Engineer: Which surface does our nanobody cover on fatty acid-binding protein homolog 7, from Rhabditomorpha? These are the two chains, each numbered straight through from its first residue.
Target: MASMNDFIGRWKLVQTENFDEYMKEIGVGLITRKAAAHLKPILEIRLDGETWNFDQFSTFKNTKLSFKLGEEFVENSPDDRTYNSLFTFENGKLTHRQNKIKENHKSSVLTTWLENGKLIQTYQSGDVICRREWERE
Starting nanobody: QVQLAESGGGLVQPGGSLRLSCSASGGILSTGVNGWYRQAPGKQRELVASIIRGGGVITNYADSVKGRFTISRDNVEKRVYLEMNNLKPEDTAVYYCNAEYGFKEYWGQGTQVTVSS

This is the structural model for those sequences.
């Protein structure tokens, strides 16, 4: 069973399925969805003490996320989205729960695991599920 | 409550020019993802031009308007423009300002542009 330390490294996006529909479900507008559809971001995963850092780099936008497993926190984005968020790791899978704070936002669950040397993510909101696959850089 | 308002539409002859303007209450146009859409009678609404501010400024245009239309933002803030040059009858439509913010889309009521000889 994979340890979460096995996630550490730099990962390039190599496959994505249903990302446009996921973005649409959570309320991302057409202009932003079109910009995002062709990006090939790099995800850098690091551990500093007990703090995990998930940094995503692309030609358009960079994002940074820091968290400790098992600790709820308020996750903010530059566009004023906020979530009550929680990361847990169990049975080789990292689960990131994004519980909406504002009524007009949507909650999501993101799951990350290793499969045959690839980092696999699913993003789910309501009935919409997106799958993304990453390979080590 | 955020509201977008378009202005600058009207009747113009083929080959003419118009400048559309969009303003917002509440500052939403300052956040960096804006567009102009149009809808002709009996047709689907289409994205005409977009402007995104992130790590830089990115603009995109529908093929039918490239080289004729220019989207821009006022750096003193709160306005997005669409400069429309060399207008053609097929540009006749209601034009809508759009902003994307907080995973929501905001729309104005539309301004009519009519290109007719």
């Amino acid at each position: 069973m994979a340890s979460m330390n096995d996630f550490i490294g730099r990962w390039k996006l190599v496959q994505t399925e249903n990302f446009d529909e996921y973005m649409k479900e959570i309320g991302v507008g057409l202009i932003t969805r079109k910009a995002a559809a062709h990006l090939k971001p790099i995800l850098e995963i690091r551990l500093d003490g007990e703090t995990w850092n998930f940094d995503q780099f692309s030609t358009f936008k960079n994002t940074k996320l820091s968290f400790k497993l098992g600790e709820e926190f308020v996750e903010n984005s530059p566009d004023d989205r906020t979530y009550n968020s929680l990361f847990t790791f169990e049975n080789g899978k990292l689960t990131h729960r994004q519980n909406k704070i504002k009524e007009n936002h949507k909650s999501s669950v993101l799951t990350t695991w290793l499969e045959n040397g690839k980092l696999i993510q699913t993003y789910q909101s309501g009935d919409v599920i997106c799958r993304r696959e990453w390979e080590r850089e | 409550q955020v509201q977008l308002a378009e202005s600058g539409g009207g009747l113009v002859q083929p080959g003419g020019s118009l400048r559309l303007s969009c303003s917002a209450s509440g500052g939403i146009l300052s956040t960096g993802v804006n567009g102009w859409y149009r809808q002709a009678p009996g047709k689907q609404r289409e994205l005409v031009a977009s402007i995104i501010r992130g790590g830089g400024v990115i603009t995109n245009y529908a093929d039918s308007v490239k080289g004729r239309f220019t989207i821009s933002r006022d750096n003193v803030e709160k306005r997005v423009y669409l400069e429309m040059n060399n207008l053609k009858p097929e540009d006749t439509a209601v034009y809508y300002c759009n902003a994307e913010y907080g995973f929501k889309e905001y729309w104005g009521q539309g301004t009519q542009v009519t290109v007719s000889s």

Analyst: It covers a greasy helical patch on the target, centred on L30 and I31, with a more polar rim of loops and strands around it: T59, F60 and K61 on one side, D79 to Y83 and K102 to K106 on the other. The binder's V33 (CDR1), L47 (framework), S50 and I52 (CDR2) all touch the target's I31. In CDR3, the side chain of E100 hydrogen-bonds to the target's T32 and to the backbone of L30, I31 and T32. All of this, binding included, is what a structure prediction model expects, not a measurement, and real binding may differ.

Engineer: I'll call the best design so far the parent, and only a variant predicted to bind tighter replaces it. The first step is G55V+K104Y. G55, in CDR2, has a backbone hydrogen bond with the target's F60; K104, in CDR3, only grazes the target's G27. Is the variant a tighter or a looser binder than the parent?

Analyst: Tighter, by prediction, so both mutations carry forward. V55 keeps the backbone bond and now touches the target's T59, K61 and N62. Y104 hydrogen-bonds to the target's H105, and the binder's F103 shifts towards Y83 and H105. Valine probably helps by offering a side chain where glycine has none, but the two mutations aren't separated.

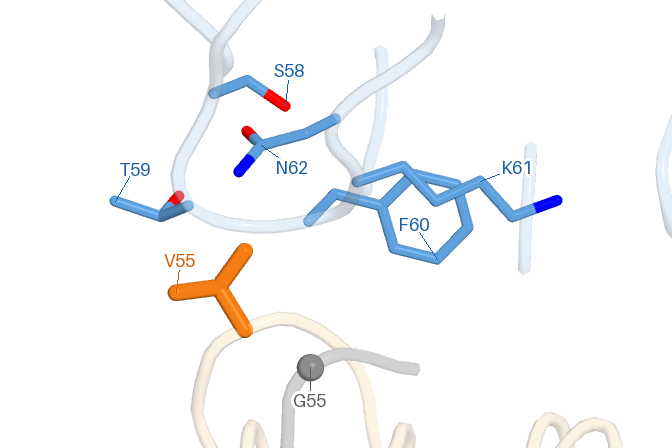
Close-up of G55V, with the old side chain in gray, the new one in orange and the target's residues, including T59, F60 and K61, in blue. Dashes in these pictures mark polar contacts in a single prediction; the discussion ignores those that don't recur across predictions.

Engineer: Next is Y101L+F103I, both in CDR3. Y101 lies against the target's D80, and F103 touches the target's R81, Y83 and H105. Does binding go down?

Analyst: Yes, it is predicted to go down. L101 has no steady contact, and I103 keeps only R81. The backbone bond from the binder's G102 to the target's D79 and the Y104 bond to H105 both disappear. Isoleucine lacks the flat ring of phenylalanine, which may be why it covers less of this polar rim.

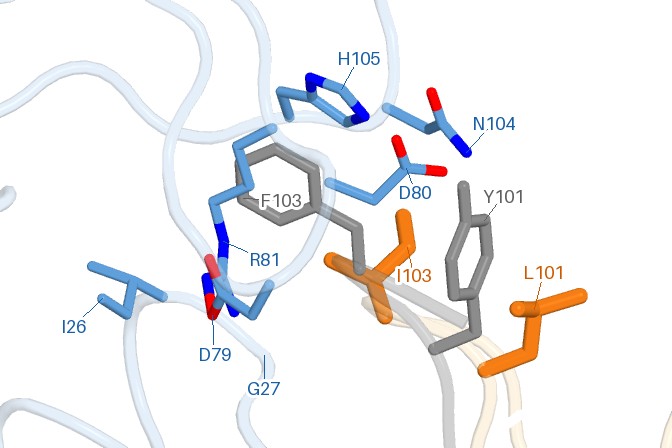
Close-up of Y101L and F103I beside the target's D80, R81 and H105.

Engineer: Now N34M+G56E. N34, in CDR1, is at the edge of the target's I31, and G56, in CDR2, is just within reach of T59. How does binding shift, if at all?

Analyst: It isn't expected to shift. M34 sits much as N34 did, while E56 gains a backbone hydrogen bond and side-chain contact with the target's T59. The contacts don't explain why that brings no benefit.

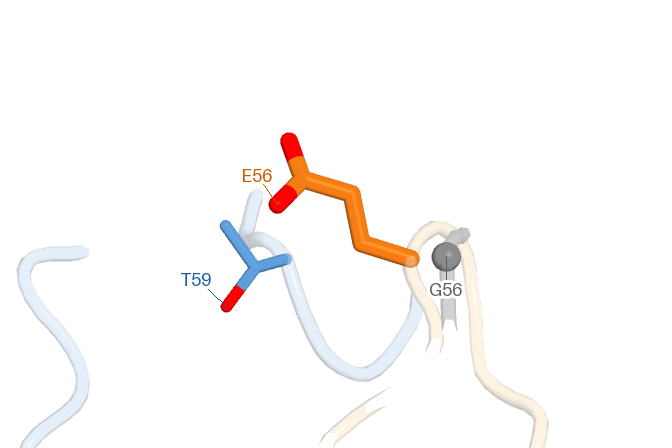
Close-up of G56E next to the target's T59.

Engineer: N34M returns, this time as N34M+Y101K. Y101 still rests on the target's D80. Does this give better affinity than the parent has?

Analyst: Yes, better predicted affinity, and both mutations join the parent. K101 still lies against D80, and F103 adds contact with the target's K106. A positive lysine suits a negative aspartate, a likely reason for the gain. N34M came along in a level variant before, which points towards Y101K without proving it.

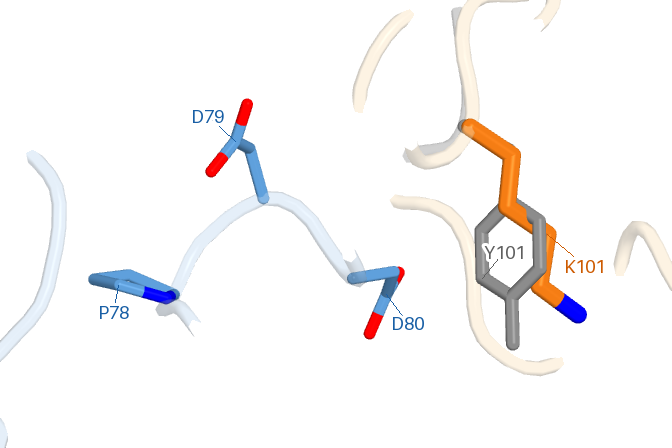
Close-up of Y101K near the target's D79 and D80.

Engineer: Then K101L+F103I. K101 touches the target's D80; F103 touches R81, Y83, H105 and K106. Tighter or looser?

Analyst: Looser, by prediction. L101 loses its steady contact. I103 reaches the target's G27, R81, N104 and H105, but the G102 backbone bond to D79 and the Y104 bond to H105 are lost again. Leucine has no charge to offer D80, which probably contributes.

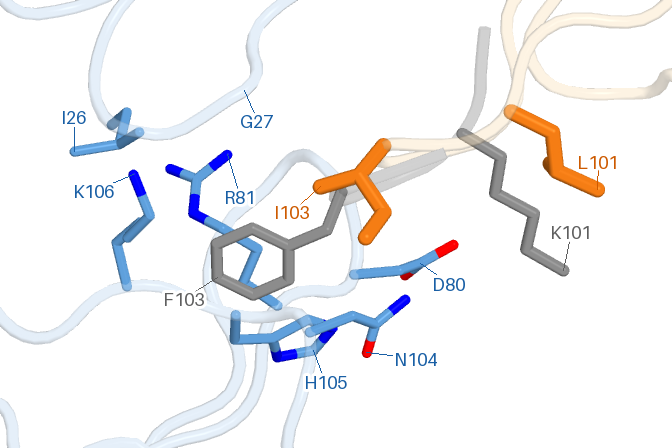
Close-up of K101L and F103I, with the target's D80, R81 and H105.

Engineer: What about G56E+K101L? G56 is near the target's T59, and K101 is against D80. Is binding going down?

Analyst: Yes, the model has it going down. E56 again bonds through its backbone to T59 and touches it, but L101 hardly meets the target's D79 and D80, and F103 loses K106. As G56E was part of a level variant earlier, losing the lysine's charge is the likelier cause.

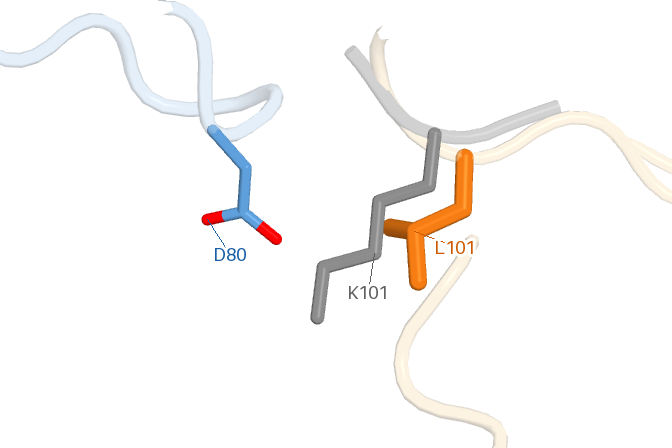
Close-up of K101L at the target's D80.

Engineer: Next, R53D+F103I. R53, in CDR2, comes close to the target's K61 without firm contact, and F103 has its usual four neighbours, R81, Y83, H105 and K106. How does binding shift?

Analyst: Downward, as predicted. D53 finds no steady contact. I103 touches the target's G27, D79 and R81 and makes its own backbone bond to D79, while the bonds from G102 and Y104 go. The smaller, ringless side chain is again a plausible cause, though R53D may contribute.

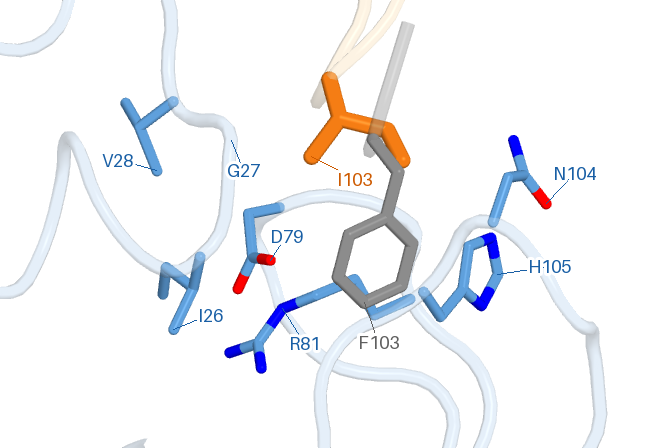
Close-up of F103I among the target's G27, D79 and R81.

Engineer: G102Q+F103D changes two neighbours in CDR3. G102 holds its backbone bond to the target's D79, and F103 covers R81, Y83, H105 and K106. Is affinity better than the parent's?

Analyst: No, much poorer affinity is predicted. Q102 touches D80 but loses the backbone bond. D103 forms a salt bridge with the target's R81 and a hydrogen bond to H105, yet the Y104 bond to H105 is gone. One new charge pair probably doesn't repay the loss of the aromatic ring.

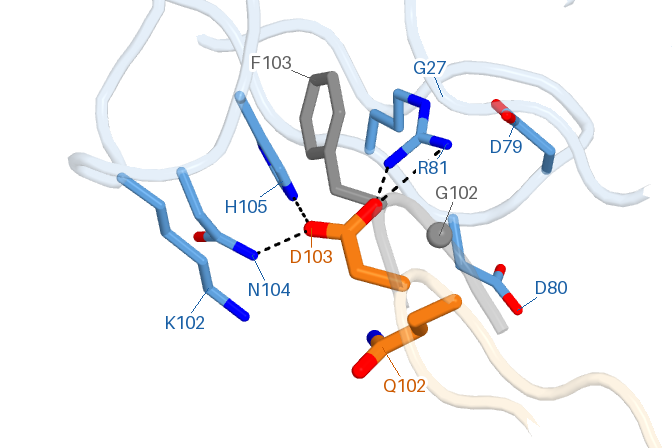
Close-up of G102Q and F103D near the target's D79, D80, R81 and H105.

Engineer: In CDR2, S50M+I52L. S50 touches the target's I31, and I52 touches both I31 and F60. Tighter or looser?

Analyst: Far looser, by prediction. The model can't place this variant reliably, so its new contacts can't be read. Methionine is much larger than serine, so crowding against the helix is possible.

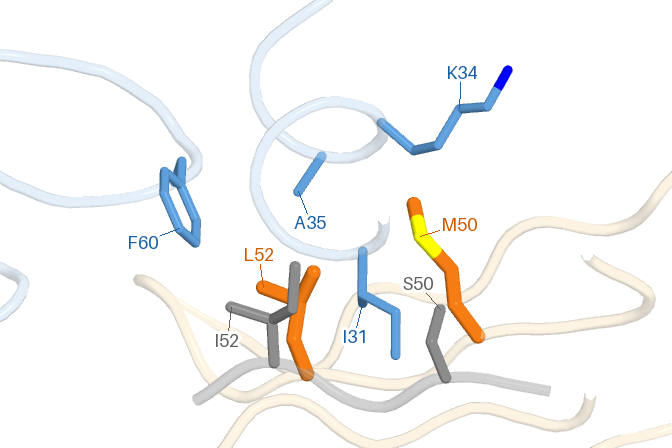
Close-up of S50M and I52L by the target's I31, A35 and F60.

Engineer: Now G54S+F103M. G54, in CDR2, is close to the target's F60 and K61, and F103 spans R81, Y83, H105 and K106. Does binding go down?

Analyst: Yes, a drop is predicted. S54 gains a side-chain hydrogen bond to the backbone of F60, but V55 loses its backbone bond there. M103 keeps only H105, and Y104 loses its bond to H105. Methionine is greasy but has no ring, which may explain the reduced coverage.

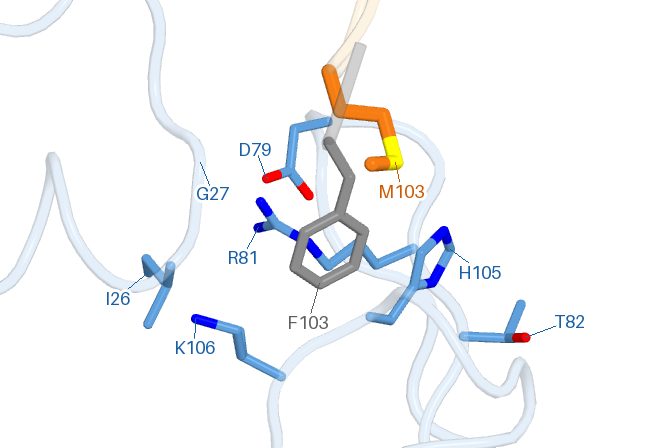
Close-up of F103M with the target's R81, H105 and K106.

Engineer: I52F+V55A is also in CDR2. I52 touches the target's I31 and F60; V55 touches T59 and K61 and has its backbone bond to F60. How does binding shift?

Analyst: Sharply downward in the prediction. F52 meets A35 and F60 but leaves I31. A55 has backbone bonds to T59 and F60 but no longer touches K61. Phenylalanine's bulk may fit poorly here, and alanine covers less than valine; the pair can't be split.

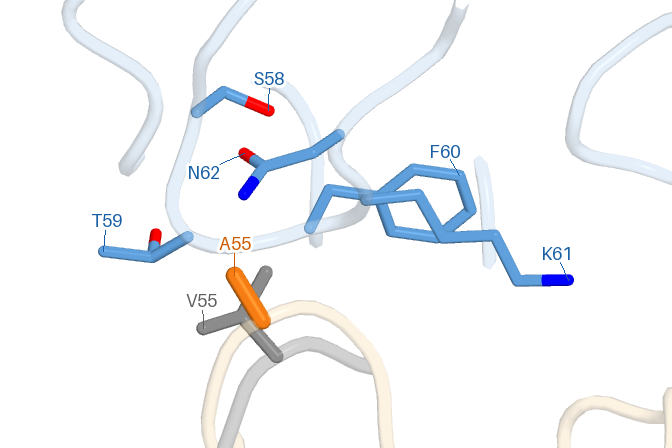
Close-up of V55A against the target's T59, F60 and K61.

Engineer: Then T31L+G102D. T31, in CDR1, is at the fringe of the target's D80, and G102 makes the backbone bond to D79. Is affinity better?

Analyst: No, far poorer affinity is expected. L31 has no steady contact. D102 gains a salt bridge with the target's K102, but the bond to D79 is lost and F103 gives up Y83 and K106. A negative side chain so close to D79 and D80 is probably unwelcome.

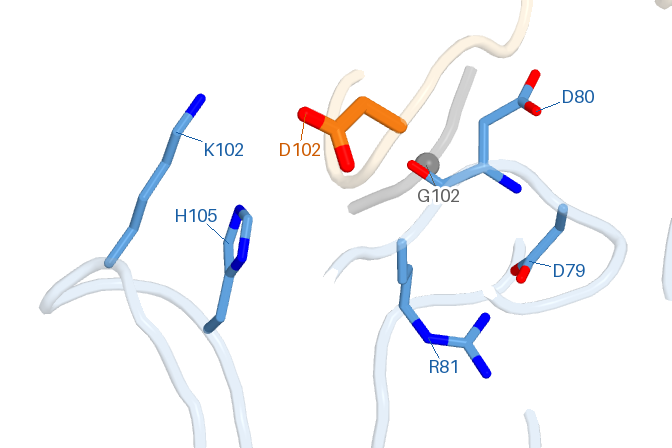
Close-up of G102D, with the target's D79, D80 and K102.

Engineer: In CDR1, S30D+V33A. S30 is loosely near the target's D80, and V33 touches I31. Tighter or looser?

Analyst: Neither; predicted affinity matches the parent's. D30 has no steady contact, and A33 still touches I31, while I52 moves its contact from I31 to A35. Alanine is smaller but still greasy, which may be enough here.

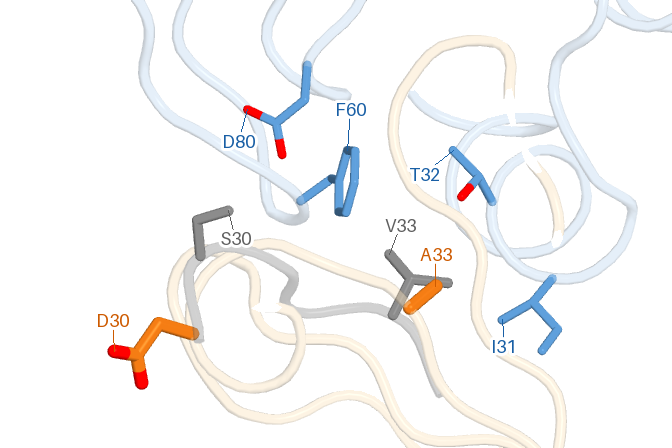
Close-up of S30D and V33A around the target's I31 and D80.

Engineer: I58P+N98G pairs CDR2 with CDR3. I58 is at the margin of the target's T59 and F60, and N98 is near I31. Is binding going down?

Analyst: Yes, steeply, according to the model, which finds no trustworthy placement for the variant. Proline is rigid and may disturb the loop, but N98G could matter as much.

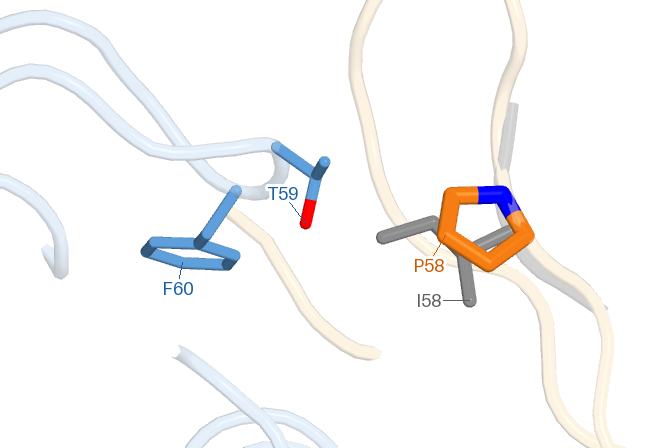
Close-up of I58P, laid onto the earlier design's pose, near the target's T59 and F60.

Engineer: V33S+N98L, then. V33 touches the target's I31, and N98 is near it. How does binding shift?

Analyst: Far downward, by prediction, again without a dependable placement. Serine is polar, a poor match for greasy I31, but N98L shares the suspicion.

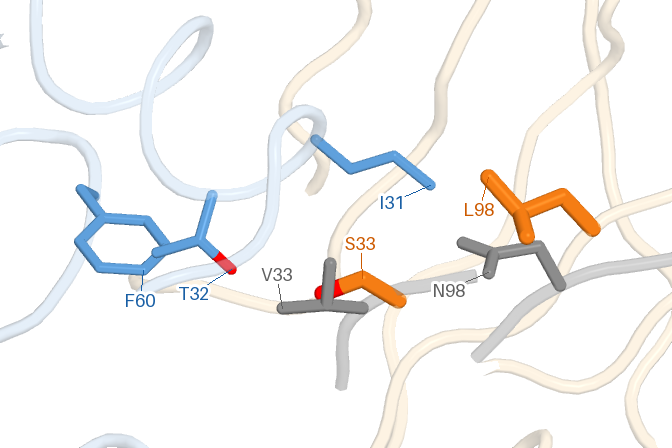
Close-up of V33S and N98L by the target's I31 and T32.

Engineer: And G35S+F103Y? G35, in CDR1, is just near the target's I31, and F103 touches R81, Y83, H105 and K106. Does this improve affinity?

Analyst: No, much poorer affinity is predicted. Y103 touches R81 and H105 and hydrogen-bonds to Y83, but loses K106. The framework's L47 also lets go of L30 and K34. The contacts don't show which mutation is to blame.

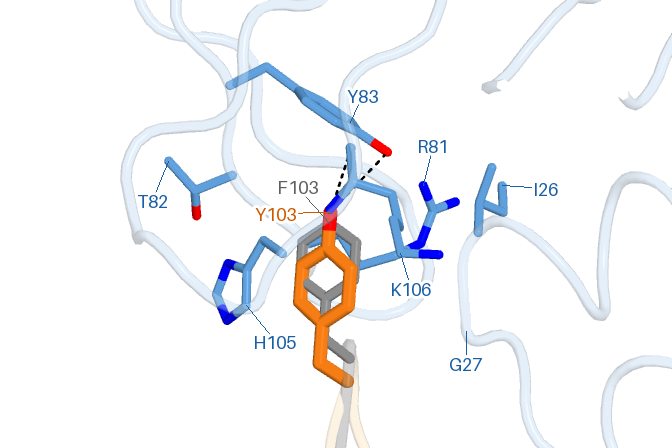
Close-up of F103Y beside the target's R81, Y83 and H105.

Engineer: So which design stands at the end?

Analyst: The parent from N34M+Y101K, which also holds G55V and K104Y. It is predicted to bind far better than the start, though the model is only moderately confident in its interface.
Final nanobody: QVQLAESGGGLVQPGGSLRLSCSASGGILSTGVMGWYRQAPGKQRELVASIIRGVGVITNYADSVKGRFTISRDNVEKRVYLEMNNLKPEDTAVYYCNAEKGFYEYWGQGTQVTVSS

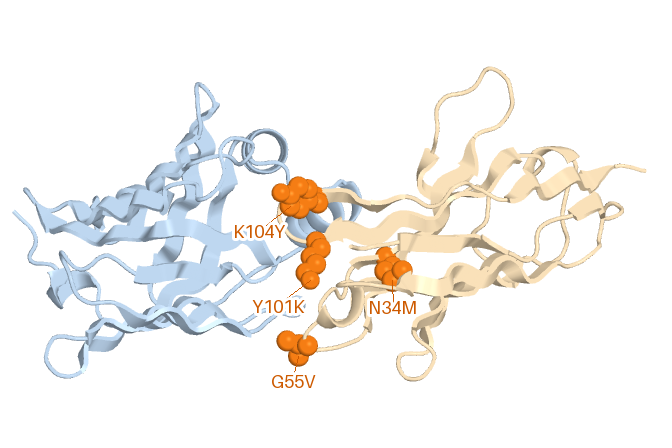
The whole final complex, with the target in pale blue, the binder in pale orange and the side chains that differ from the start as orange spheres.

Engineer: What does this target want from a binder?

Analyst: The predictions favor a greasy centre and a carefully matched rim. Over the target's I31, keep small or medium side chains: V33 seems to tolerate alanine, while serine appeared in a failing pair. S50 and I52 are best left alone, since both pairs that changed I52 fared far worse. E100 was never varied, but its hydrogen bonds around T32 make it worth keeping.

At 55, valine is favored over glycine, and alanine is doubtful. At 101, a positive lysine suits D80, and leucine lost ground each time it appeared. Keep G102: both replacements lost its backbone bond to D79 and were far worse. Keep phenylalanine at 103, because isoleucine, methionine, aspartate and tyrosine all came with weaker predicted binding, though always alongside another mutation. Y104 is worth retaining for its bond to H105.

Avoid trading the ring at 103 for a single new salt bridge or hydrogen bond. Be wary of changes at N98 and of proline at 58, whose separate effects remain unresolved. An added contact isn't a gain in itself: G56E touched T59 both times and never came with an improvement.